The target is phosphoribosylglycinamide formyltransferase from the Terrabacteria group, possibly a single domain of it.

Target sequence: MFIMNIRNEINSIVSKKGQTFKKVCEIISEKTNNPTFNSNNLSSKISRKTITIRDVELILKELGYRIEFVEDK

The binder is an antibody Fv, numbered sequentially along each chain.

Starting design: VH: QVQLQQSGAEVKKPGESLKISCEASGYRFKFYYIGWVRQMPGKGLEWMGIIDTYDSETRYSPPFQGQVTITADRSITTAYLEWSSLKASDTAMYYCARNALLDPDKGLDPWGQGTLVTVSS VL: DIQMTQSPDSLAVSLGERATINCESSQTLDPSYPPGPYLAWYQQKPGQPPKLLISWISNRASGVPDRFSGSGSGTSFTLTISSLQAEDVAVYYCQQYQVYPSTFGQGTRLEIK

A model of the two together, with the target as the first chain:
Amino acid sequence: MFIMNIRNEINSIVSKKGQTFKKVCEIISEKTNNPTFNSNNLSSKISRKTITIRDVELILKELGYRIEFVEDK
Amino acid sequence: QVQLQQSGAEVKKPGESLKISCEASGYRFKFYYIGWVRQMPGKGLEWMGIIDTYDSETRYSPPFQGQVTITADRSITTAYLEWSSLKASDTAMYYCARNALLDPDKGLDPWGQGTLVTVSS
Amino acid sequence: DIQMTQSPDSLAVSLGERATINCESSQTLDPSYPPGPYLAWYQQKPGQPPKLLISWISNRASGVPDRFSGSGSGTSFTLTISSLQAEDVAVYYCQQYQVYPSTFGQGTRLEIK
């Protein structure tokens, strides 16, 4: 059974965009006027497994991705 | 309205220095690259290089590495292309263009109107 | 460096007919490295700057008519104009921006037959 590794998935996408996790978080924080959206805070949430799907969705949306729910037949 | 406004046409002699500008408006400058493209008379487009306006990191195509300098000033939302010593072969139209930092797959949009540089003895 | 070669160098197409411009890269534009393929098409009319038509192979830029479409994969990419209009007379360029340095094709001149 495959279980998604959020840290690896986000880092892979960030690297494919030629960016760093810290820089992505800083840019998103400024774009959304949300100073708590910083790399230390989000990295802590990932490590503690308290990161929300809303947090992940915001990161991915700014990187040109969307989250979809696909029926598992 | 998103715009890139370039400085006016230049007529120069070989050996002279030149700095042309690309002033951005209508968007948040620090979230986009600014790239420079050369078009020699009657020729196609040549990618010269880009600047990341967030941290000032630059990348150049090899023919332009060490031949020009790309800079930016975030306080006046302006990017620059500079020659320390012009050559006749630098005669061309020079365009600036914008690309998103977080989503570079959007391509170059918009483009400036171009700056014609003429270098003749 | 990745070379981009367009074909044909020029073509003439009757009004209302289909125009096809090809672009071939010297290396595969791999969707997994970087996220790609980063391939764009630009239109340049005489005396004007280039204008973005298509990004990411097939995504039309804002304001671009739906008669323009892009397709392709690997090393072979195509710009199609489904019904040529008089205003489509221009030089068309492909660009890869998947790896630095980014590179343009040499251009294809499109004219009305």

The site considered here spans helices and loops in two stretches of the target, Lys16 to Lys31 and Lys61 to Gly64. All structures and binding outcomes below are computed predictions, and none has been measured. Each variant is built on the template, the best design so far. The first template is the starting design, which has no reliably modelled position on the target.

## Heavy Asp105 to Trp

Replacing heavy aspartate 105 with tryptophan, in CDR-H3, is predicted to weaken the interaction. A small acid gives way to a bulky aromatic ring, but neither design docks reliably enough for contacts to explain the loss. Aspartate stays.

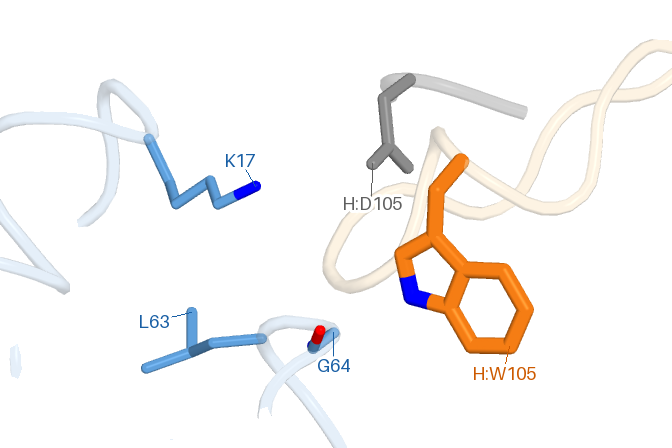
Heavy aspartate 105 (old side chain, gray) to tryptophan (new, orange), with target Lys17, Leu63 and Gly64 in blue. In every panel, a dashed line is a polar contact in that particular model; the text follows the consensus of the predictions, so the two can differ.

## Light Tyr38 to Leu

With light tyrosine 38 to leucine, in CDR-L1, predicted engagement is essentially unchanged. Leucine lacks the ring and hydroxyl and makes no consistent target contact, while the tyrosine's role in this template is uncertain. The replacement is not kept.

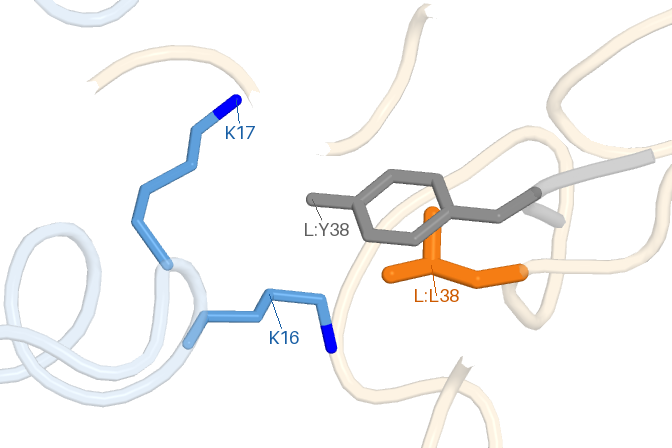
Light tyrosine 38 to leucine, with target Lys16 and Lys17.

## Heavy Asp55 and light Pro35 to Leu

The variant combining heavy aspartate 55 to leucine and light proline 35 to leucine is expected to associate less readily than the template. CDR-H2 loses a charge and CDR-L1 a backbone restraint. There are no dependable contacts to compare, and neither replacement can be singled out. Both are dropped.

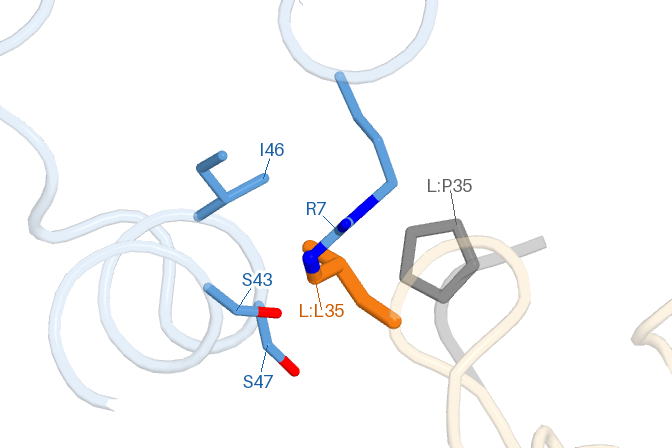
Light proline 35 to leucine, the old binder laid onto the new pose, with target Arg7, Ser43, Ile46 and Ser47.

## Heavy Leu102 to Tyr

With heavy leucine 102 to tyrosine, in CDR-H3, the modelled interaction suffers. A larger aromatic side chain may fit less well here, though both designs are too uncertainly placed to show it. Leucine stays.

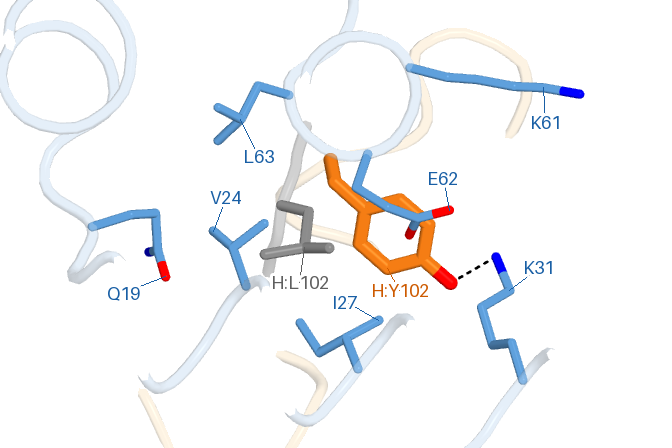
Heavy leucine 102 to tyrosine, with target Val24, Ile27, Glu62 and Leu63.

## Heavy Asp105 to Glu

Heavy aspartate 105 to glutamate leaves predicted binding about as tight as the template's. Neither design yields trustworthy contacts, but the preserved negative charge may be why glutamate is tolerated where tryptophan is not. The template stands.

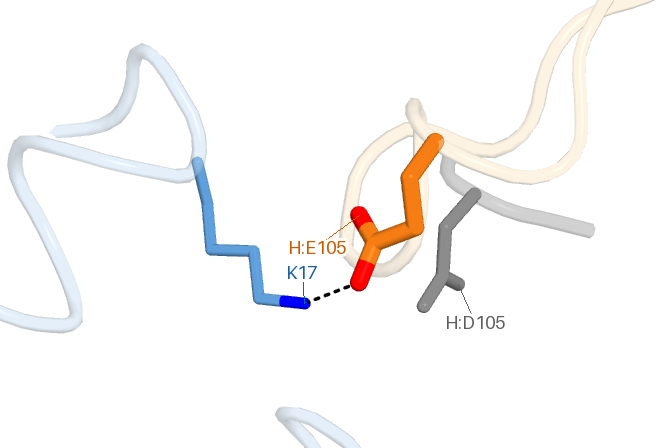
Heavy aspartate 105 to glutamate, with target Lys17.

## Heavy Asp103 to Gln

The thing to know about heavy aspartate 103 to glutamine is that it greatly strengthens the predicted interaction. The binder now takes a well-defined pose, in which this CDR-H3 glutamine hydrogen-bonds to the backbone of target Glu62 and rests against Leu63 and Gly64. A longer, neutral amide that can donate hydrogen bonds plausibly suits this spot better than an acid beside a target glutamate. This variant becomes the template.

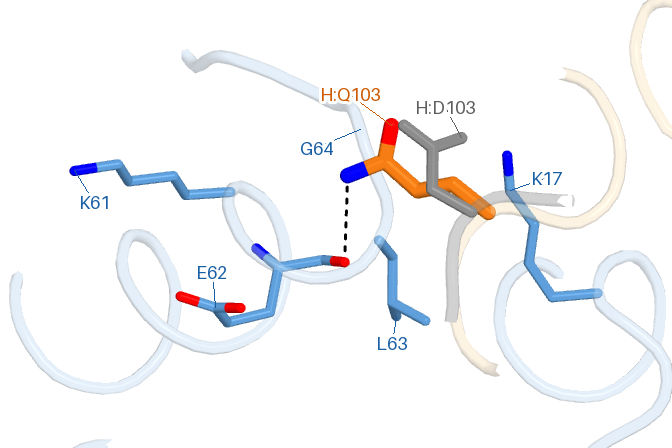
Heavy aspartate 103 to glutamine, with target Glu62, Leu63 and Gly64.

## Heavy Leu101 to Tyr

With heavy leucine 101 to tyrosine, computed engagement falls sharply. The leucine, in CDR-H3, makes a backbone hydrogen bond to target Gln19, whereas the variant has no settled pose. Tyrosine offers the same backbone, so its bulk may keep the loop from seating. Leucine is retained.

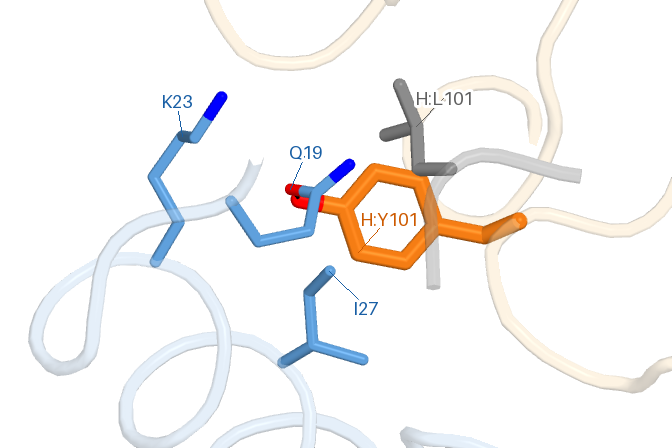
Heavy leucine 101 to tyrosine, with target Gln19, Lys23 and Ile27.

## Heavy Tyr54 to Phe

The variant with heavy tyrosine 54 to phenylalanine, in CDR-H2, is predicted to associate more readily. Tyrosine lies against target Lys23 and Ile27, while phenylalanine lies further along the helix, against Glu26, Ile27 and Glu30. Heavy Leu101 also gains contact with target Ile27. Losing the hydroxyl seems to allow better hydrophobic packing around that isoleucine. The replacement is carried forward.

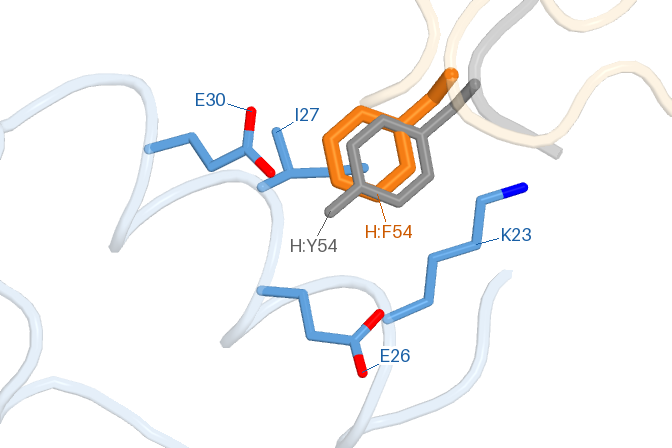
Heavy tyrosine 54 to phenylalanine, with target Lys23, Glu26, Ile27 and Glu30.

## Heavy Leu102 to Trp

With heavy leucine 102 to tryptophan, the predicted interaction suffers badly. Leucine nestles among target Val24, Ile27, Glu62 and Leu63, bridging both stretches of the site, and with tryptophan the binder no longer docks convincingly. Together with the tyrosine result, this suggests a space too small for large rings. Leucine stays.

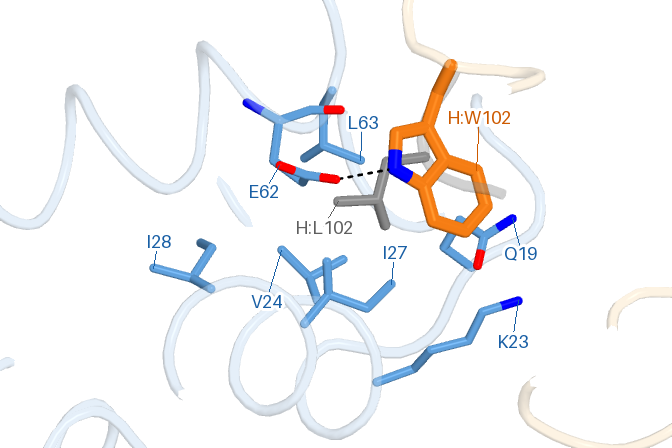
Heavy leucine 102 to tryptophan, with target Val24, Ile27, Glu62 and Leu63.

## Heavy Ala100 to Pro and light Ile57 to Thr

Heavy alanine 100 to proline and light isoleucine 57 to threonine are together expected to make a tighter binder. Neither position consistently touches the target before or after, so contacts do not explain the gain. Proline may stiffen CDR-H3, and threonine makes CDR-L2 more polar, but their effects cannot be separated. Both enter the template.

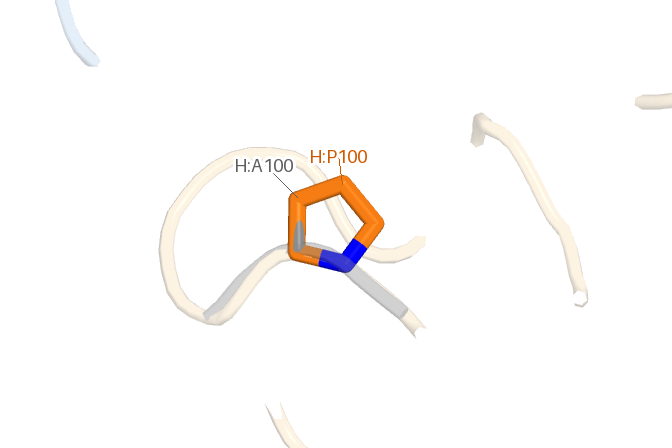
Heavy alanine 100 to proline, with no target residue near enough to draw.

## Heavy Asp52 to Glu

Heavy aspartate 52 to glutamate, in CDR-H2, greatly weakens the computed interaction. Either acid forms a salt bridge with target Lys23, and in the variant heavy Glu57 adds another. However, heavy Tyr33 loses its hydrogen bond to target Gln19. The extra methylene may shift a closely fitted polar network, at a cost the added bridge does not repay. Aspartate is retained.

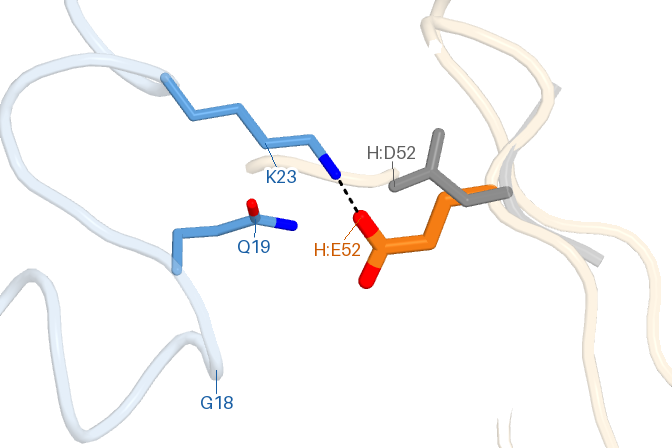
Heavy aspartate 52 to glutamate, with target Gly18, Gln19 and Lys23.

## Heavy Gln103 and Asp105 to Leu

With heavy glutamine 103 to leucine and heavy aspartate 105 to leucine, predicted engagement drops steeply. In the template, the glutamine hydrogen-bonds to the backbone of target Glu62 and the aspartate forms a salt bridge with target Lys17. Leucine side chains can do neither, and the pose becomes uncertain. Either loss could be responsible, and both replacements are discarded.

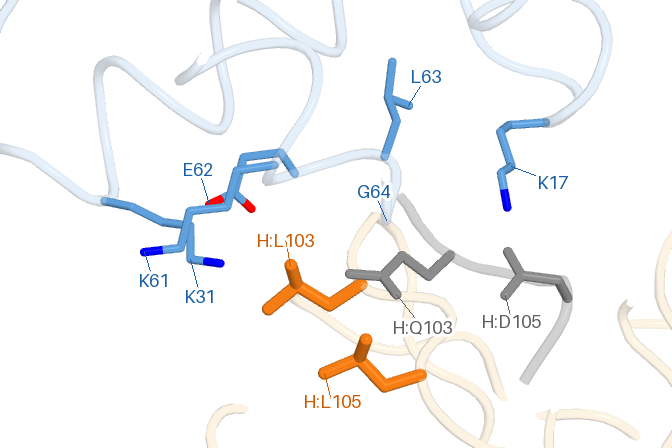
Heavy glutamine 103 and aspartate 105 to leucine, with target Lys17, Glu62, Leu63 and Gly64.

## Light Ser32 to Trp

The variant with light serine 32 to tryptophan, in CDR-L1, is modelled to associate about as readily as the template. Serine only grazes target Lys16, whereas tryptophan lies against it. Covering a flexible lysine apparently adds little, and serine stays.

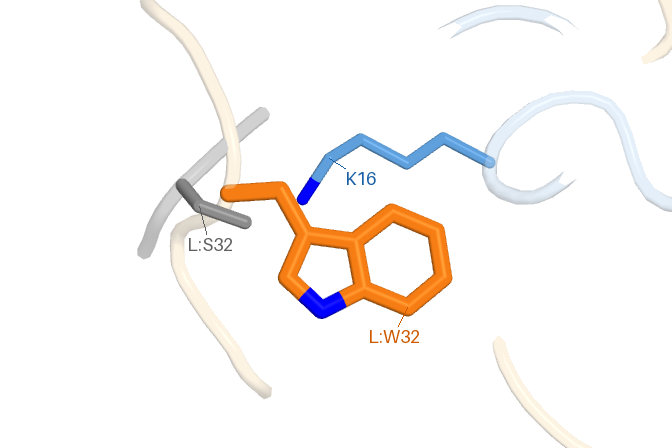
Light serine 32 to tryptophan, with target Lys16.

## Heavy Phe54 to Asp

Heavy phenylalanine 54 to aspartate is predicted to make a far looser binder. The ring that covers target Glu26, Ile27 and Glu30 is gone, and no reliable pose remains. Aspartate probably both sacrifices hydrophobic packing and repels the glutamates. Phenylalanine is retained.

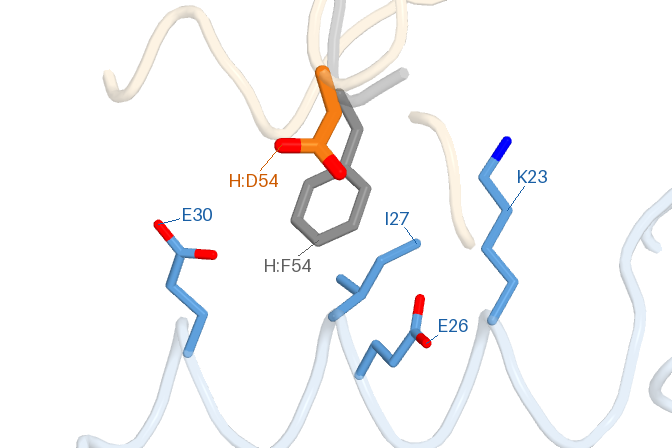
Heavy phenylalanine 54 to aspartate, the variant laid onto the template's pose, with target Glu26, Ile27 and Glu30.

## Heavy Leu101 to Asn

Heavy leucine 101 to asparagine greatly weakens the modelled interaction. The backbone hydrogen bond to target Gln19 survives, but contact with target Ile27 disappears, as does the hydrogen bond from light Tyr38 to the backbone of target Lys16. Since tyrosine also fares poorly, this position seems to need a nonpolar side chain of moderate size. Leucine stays.

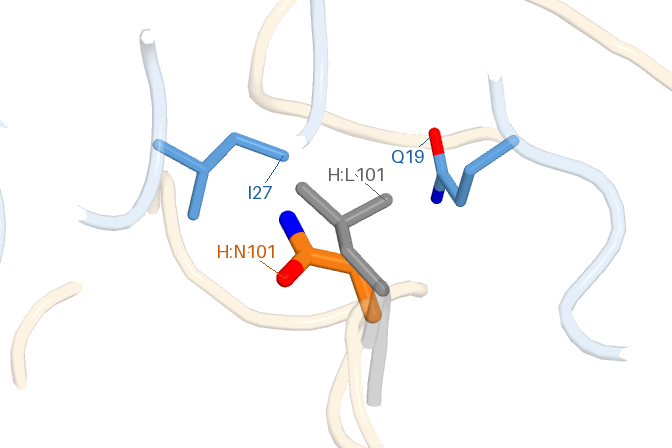
Heavy leucine 101 to asparagine, with target Gln19 and Ile27.

## What the target wants

The best design carries heavy tyrosine 54 to phenylalanine, alanine 100 to proline and aspartate 103 to glutamine, plus light isoleucine 57 to threonine. It is predicted to bind far better than the start, through a confidently modelled interface.

Final design: VH: QVQLQQSGAEVKKPGESLKISCEASGYRFKFYYIGWVRQMPGKGLEWMGIIDTFDSETRYSPPFQGQVTITADRSITTAYLEWSSLKASDTAMYYCARNPLLQPDKGLDPWGQGTLVTVSS VL: DIQMTQSPDSLAVSLGERATINCESSQTLDPSYPPGPYLAWYQQKPGQPPKLLISWTSNRASGVPDRFSGSGSGTSFTLTISSLQAEDVAVYYCQQYQVYPSTFGQGTRLEIK

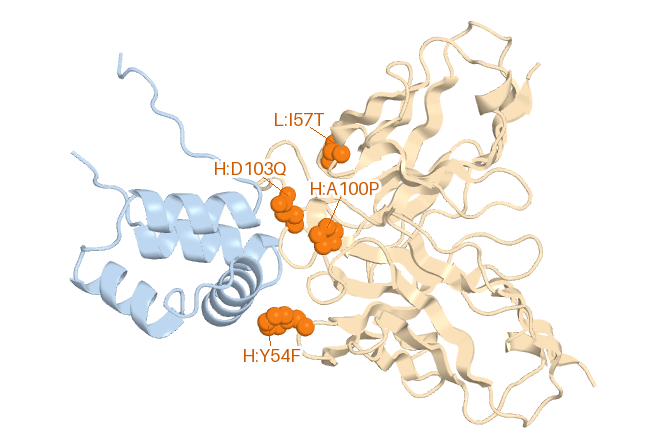
The final complex, target pale blue and binder pale orange, with side chains that differ from the start as orange spheres.

The predictions favor a hydrophobic core built by the heavy chain around target Ile27, with leucines at heavy 101 and 102 and a nonpolar ring at heavy 54. Beside it they favor a neutral amide at heavy 103, bonded to the backbone of target Glu62.

Around this core, acids meet target lysines: heavy Asp52 and Asp55 pair with Lys23, and heavy Asp105 with Lys17. Heavy Tyr33 hydrogen-bonds to target Gln19, while heavy Arg28, Lys30 and Phe31 engage the helix around target Glu30 and Lys31, though no variant tests these CDR-H1 positions. Light Tyr33 and Tyr38 meet target Lys16, where extra packing brings no clear predicted gain.

The predictions argue against large aromatics at heavy 101, 102 or 105, asparagine at heavy 101, aspartate at heavy 54 or 103, a longer acid at heavy 52, and making heavy 103 and 105 hydrophobic together.